Reshaping a minibinder for a RimI-like acetylase

The surface we are looking at joins the first strand of the target to a neighbouring helix, with nonpolar side chains in the middle and charges around the rim. It belongs to a ribosomal protein S18 acetylase RimI-like enzyme from Verrucomicrobiaceae.

Here is the target: MECTIRQAKSEDAAGIAHLIKVLGYGLKADDVPARLEDYANDASRVFVAVHESGALVGFLSFHAIPLFHEPGALGRITAMAIDPEHERQGIGTALVGAAEEFARVCDCLRVEVTSGDRREKDAHVFYAKLGYASDCRRFLKRLEKTPS

And here is our 94-residue starting binder: MVTEEQKKEIAELVEIILKGDKEKLKEKGELIEEIVRDSAAIAEFLKIALEKVPDPSELKRLGRKLFASDDLEEMIEIFMKMAPNMMREAAKQR

This is the structural model for those sequences.
């Protein structure tokens, strides 16, 4: 196998920041350790895909969220990015597979992800092949910053 | 990433554990090390193992700890705790 999936480490900060930039966000490498700490608990994981060259070529961030009305939890993929030069090599499938089994050991009933408008058609085909169904509309409200 | 050949090796390892074949299990040290180094392989092992035990609760707990570890010796220790649990669960079905 050309890639290994493992949990992210603080040493991965530069590679993760680069992949987040691919998603269109500007998280700096110096800020990544704090984000990883937010995911350092029994119900959360950041997985990275490491190419045999040592390069980070993908990541996936995940939470298991207790459901109030049902026994169990909801798994939520909060972000996923693949290095554009390594797309269509099964890296996304491997990352999602790891997240799904982590979700299973966290007693998740289902796993959700929201795809962005920019790559909607590509994401739909990818997740549909993995057995995800599009079933509802997302409603979004941005919250104003609290005045200091 | 997990190849079709690795899936077969992982499935065989699960059966060796469930049968309690300790001598064959000792021969799988390199495979176990490969599995714990790769979360995709951990996921494949758990996917198969969780379906084969009547009470998966302890295996799920150990799985969470295995995914959380970044120390090879700890990962192997956690994996080796899974085997006795799986053997005990398999014995309940006999």

All the structures and binding outcomes are computed estimates, and none has been measured. Each trial makes substitutions in the best design so far, always on the binder.

We begin with D38E+L46K+A68G, which gives a far lower predicted affinity. Binder D38 rests against target T4 and hydrogen-bonds to the I5 backbone, while binder L46 grazes target E101 and V105. Glutamate may overreach, and lysine may suit the valine poorly, but the variant has no reliable pose to confirm this.

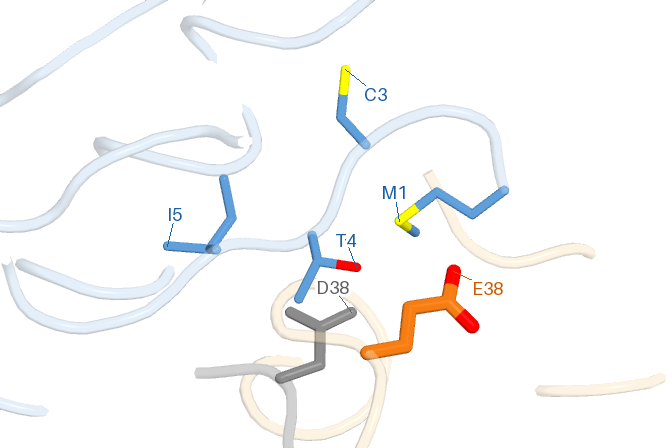
D38E is overlaid on the earlier pose, with the old side chain gray, the new one orange, and target residues including T4 and I5 blue. These views use one predicted model apiece and draw its polar contacts as dashes; the text follows the consensus of the predictions, so the two can differ.

Introducing A40M+K60L+F67L is predicted to lower binding sharply, leaving the binder's placement uncertain. Binder F67 nestles among target F47, E101, F102 and V105, a space leucine may underfill. K60L also removes the charge that pairs with target D107.

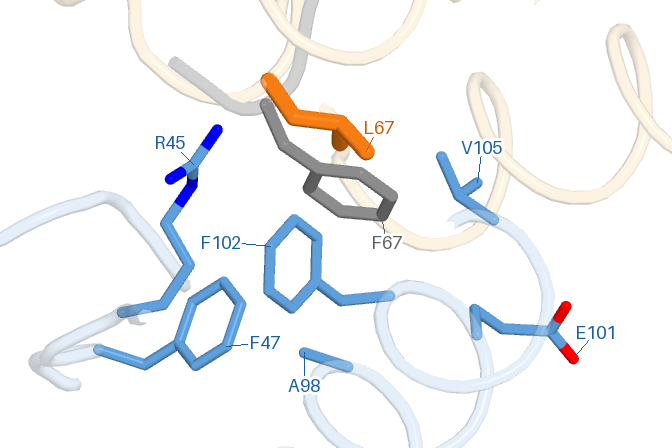
F67L is shown among target F47, E101, F102 and V105.

In models of the complex, D38E+A43V+L46K+K60R binds far less favorably than the start. Binder A43 lies against target E101, where a branched valine might crowd the helices. With no dependable pose, we cannot separate that from the repeated changes at 38 and 46.

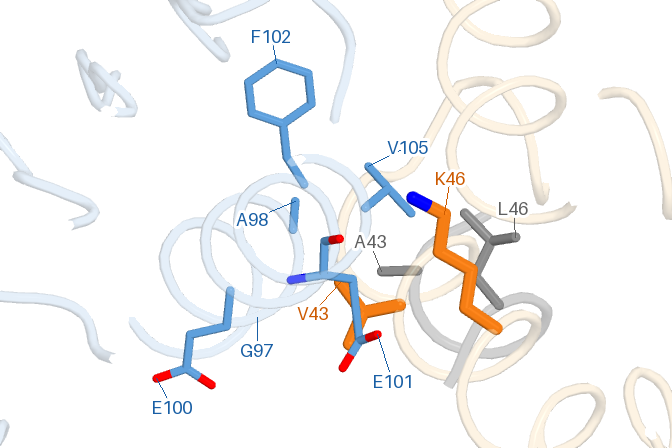
A43V+L46K is overlaid on the earlier pose near target E101 and V105.

Introduced into the binder, D38T+A40W+R64Q severely compromises predicted affinity, and no clear pose emerges. Binder R64 lies along target V105 and C106 and hydrogen-bonds to the V105 backbone. Glutamine may fall short there, and tryptophan may not fit where binder A40 meets target I5.

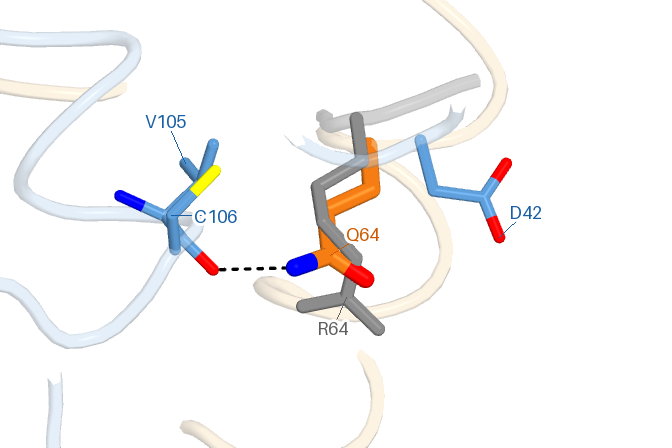
R64Q is shown with target D42, V105 and C106.

Introducing S39G+K60G+A68N is expected to weaken binding greatly. Binder S39 pairs backbone to backbone with target I5, and binder K60 reaches target V105 and D107. Glycines strip away side-chain contacts and may loosen both helices, though the new arrangement is unresolved.

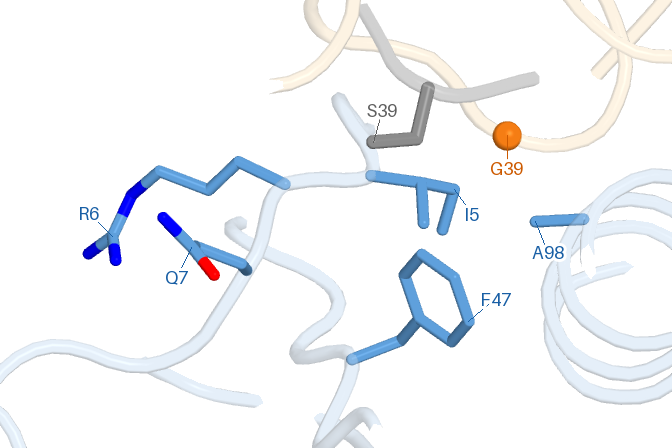
S39G is overlaid on the earlier pose beside target I5 and F47.

Modelled with the target, K47H+R64D+F67H+A68Q binds much less favorably and finds no convincing position. Aspartate cannot donate arginine's hydrogen bond to target V105, and histidine offers target F102 a more polar partner than phenylalanine. Either could contribute.

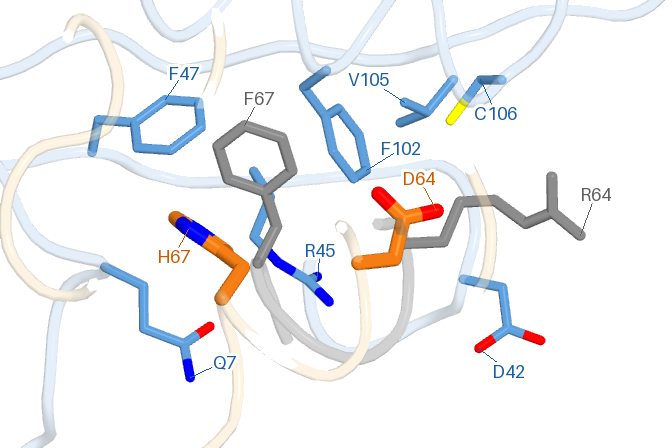
F67H+R64D is overlaid on the earlier pose near target F102, V105 and C106.

Introduced into the starting binder, V36L+S39D+L50F greatly improves predicted affinity. Binder D39 keeps the backbone pairing with target I5 and adds a salt bridge to R45. Binder F50 covers target V105 as well as R104, while binder L36 makes no lasting contact. Elsewhere, binder F67 trades target F47 for packing against R45, binder M1 leaves target I91, and binder A68 loses its backbone bond to target Q7. The new charge pair and broader ring plausibly explain the gain, and all three substitutions carry forward.

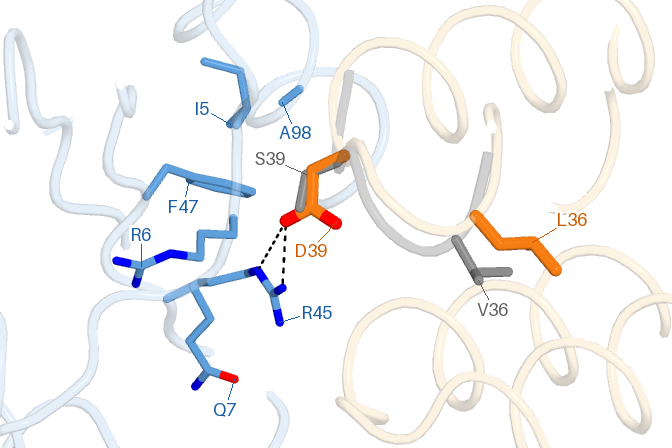
S39D+V36L is shown with target I5, R45 and F47.

Introducing D38N+A41L+A68R+S69V is predicted to raise binding further. Binder A68 only brushed target R45, whereas R68 forms a salt bridge with target D42, a likely source of the gain. Binder N38 keeps the aspartate's contacts, and L41 and V69 have no steady partner. Binder L46 now settles against target V105, and binder M1 regains target I91 but loses its backbone bond to C3. This becomes the best design so far.

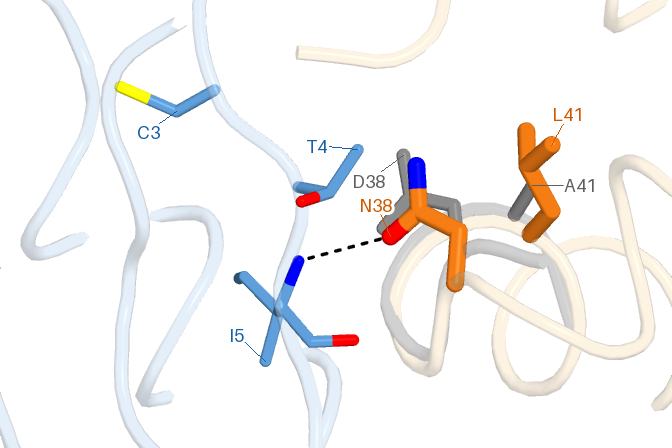
D38N+A41L is shown with target C3, T4 and I5.

In the modelled complex, R37L+D39L+F50Y+R64Y binds far less favorably than that design. Leucine cannot keep the salt bridge to target R45, and tyrosine may miss arginine's bond to target V105. Without a trustworthy pose, both explanations remain inferences.

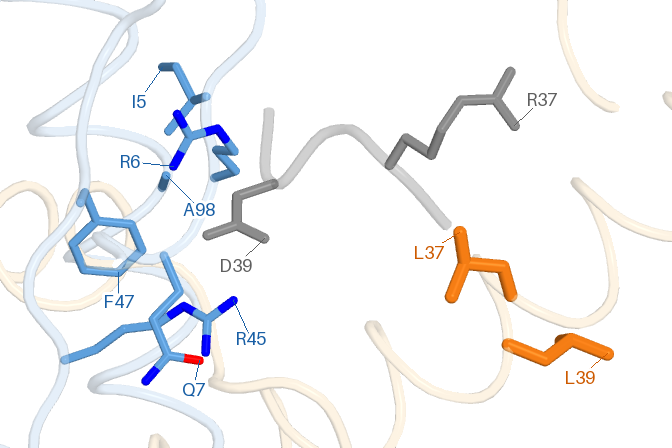
D39L+R37L is overlaid on the earlier pose near target I5, R6 and R45.

Placed in the binder, T3F+N38I+A43R+F67M gives a much poorer computed affinity and no settled pose. Isoleucine has no polar group to offer the target I5 backbone, and methionine removes the ring beside target F102. Arginine could pair with target E101, but may be too bulky.

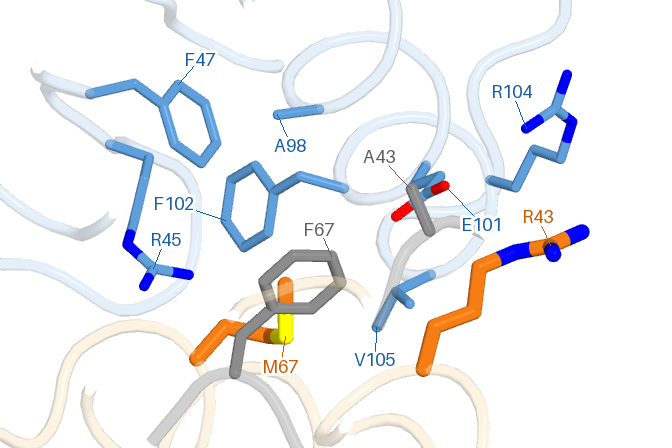
F67M+A43R is shown with target R45, E101, F102 and V105.

Introducing E30K+N38D+D39E+K52T is expected to lower binding. Binder E39 still bonds to target I5 and R45 but no longer touches F47, so the shorter aspartate may fit better. Binder position 38 keeps its contacts, and 30 and 52 have no steady ones, so the contacts explain this only partly.

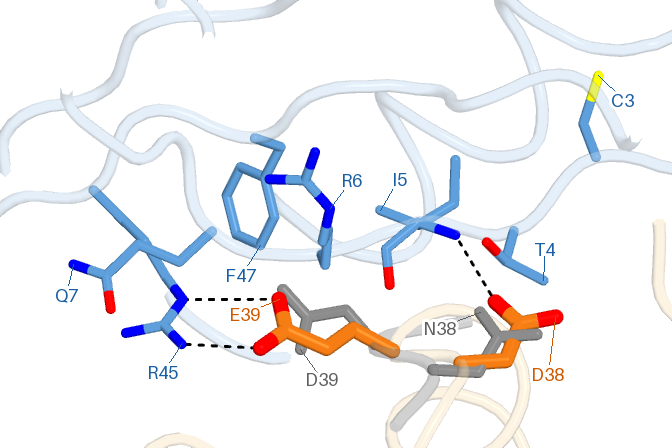
D39E+N38D is shown with target T4, I5, R45 and F47.

Modelled against the target, R37H+R64Q+F67L+R68L binds much less favorably, with its position undetermined. R68L removes the partner of target D42, while the smaller side chains at 64 and 67 probably cover target V105 less well.

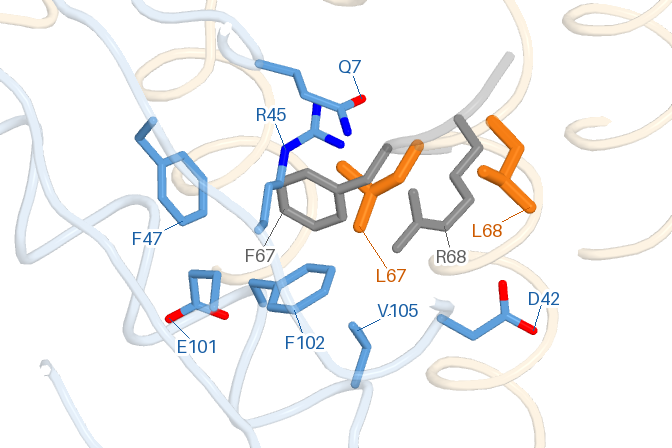
F67L+R68L is overlaid on the earlier pose near target D42, F102 and V105.

Introduced into the binder, R37Y+L46F+R64G+F67Y cuts predicted affinity steeply. Binder G64 loses the hydrogen bond to target V105 and the contact with C106. Binder Y67 gains a bond to the target F102 backbone but leaves E101, and binder N38 loses its bond to target I5. Positions 37 and 46 keep their partners. The new bond apparently cannot repay the losses.

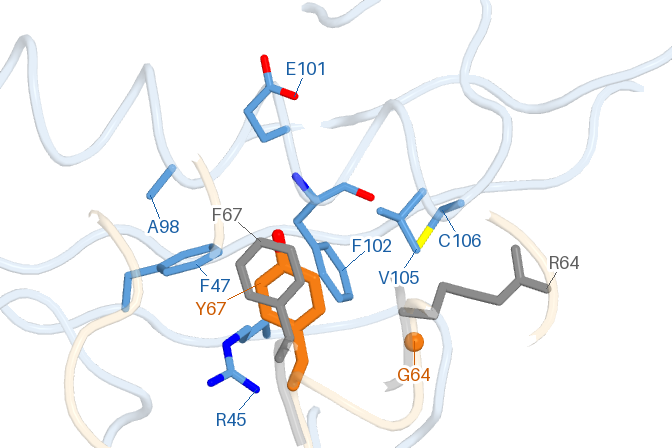
F67Y+R64G is shown with target E101, F102, V105 and C106.

Introducing N38H+L46F+R68Y is predicted to reduce binding greatly. Tyrosine cannot form the salt bridge with target D42, and the other rings may crowd target T4 and V105, although the pose is too uncertain to tell.

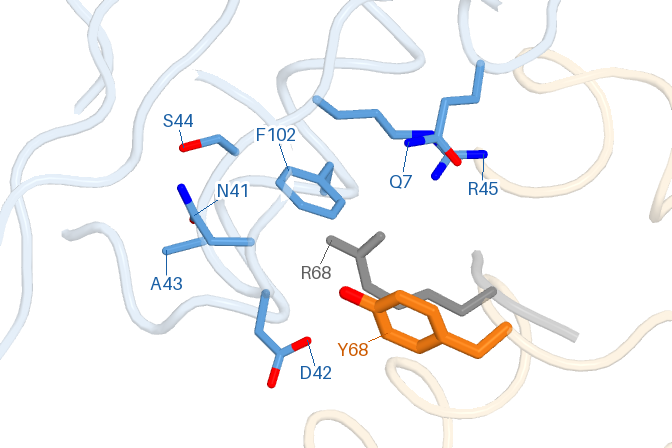
R68Y is overlaid on the earlier pose near target D42 and R45.

In models of the complex, L46G+F50L+R64H binds far less favorably, without a well-defined pose. All three original side chains touch target V105, so shrinking them together probably uncovers that nonpolar patch.

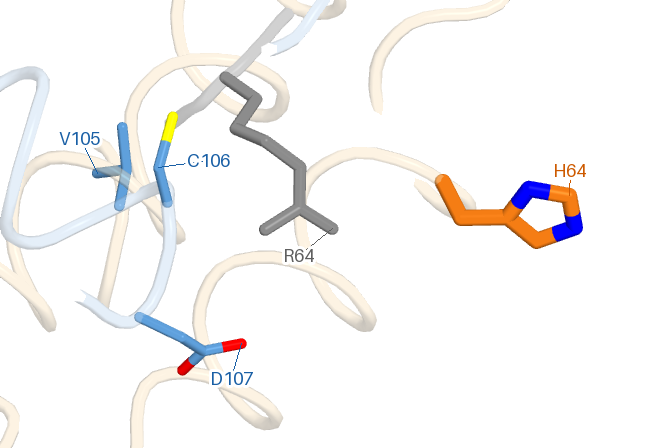
R64H is overlaid on the earlier pose beside target V105, C106 and D107.

Built into the binder, R37H+A40V+R64W gives a far weaker predicted affinity and no reliable placement. Binder R37 and A40 only skim the target strand around I5, so suspicion falls on tryptophan, which may be unable to follow arginine's path to the target V105 backbone.

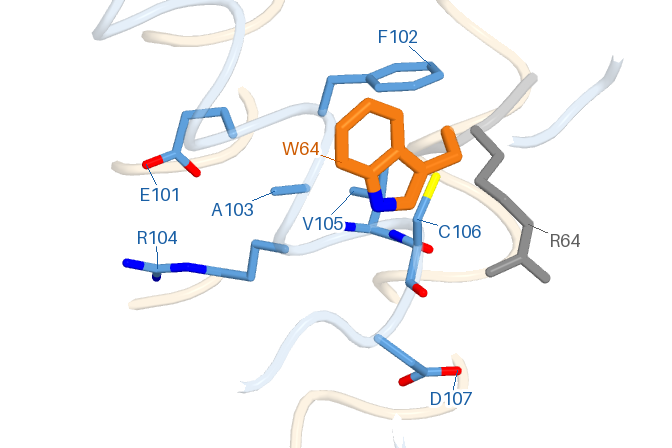
R64W is shown with target V105, C106 and D107.

The best design overall carries V36L+D38N+S39D+A41L+L50F+A68R+S69V and is predicted to bind far better than the start, with a confidently modelled interface.

Its sequence is: MVTEEQKKEIAELVEIILKGDKEKLKEKGELIEEILRNDALIAEFLKIAFEKVPDPSELKRLGRKLFRVDDLEEMIEIFMKMAPNMMREAAKQR

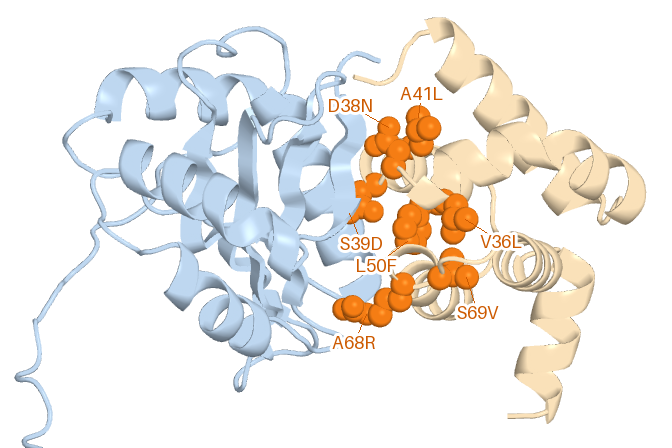
The whole final complex shows the target in pale blue, the binder in pale orange, and side chains that differ from the start as orange spheres.

So what does this target want? Substitutions always came in groups, so each preference is an inference. Along the target strand, the predictions favor asparagine or aspartate at binder position 38, bonding to target I5, and aspartate at 39, pairing with target I5 and R45. On the target helix, they favor surrounding V105 with binder L46, F50, R64 and F67. At the rim, they favor positive side chains, with binder K60 facing target D107 and binder R68 facing target D42.

The predictions argue against enlarging binder A40 or A43, putting glycine into the contacting helices, or removing those charge pairs. Above all, they favor keeping the long arginine at 64 and the nonpolar ring at 67, since every variant that replaces either is predicted to bind far worse.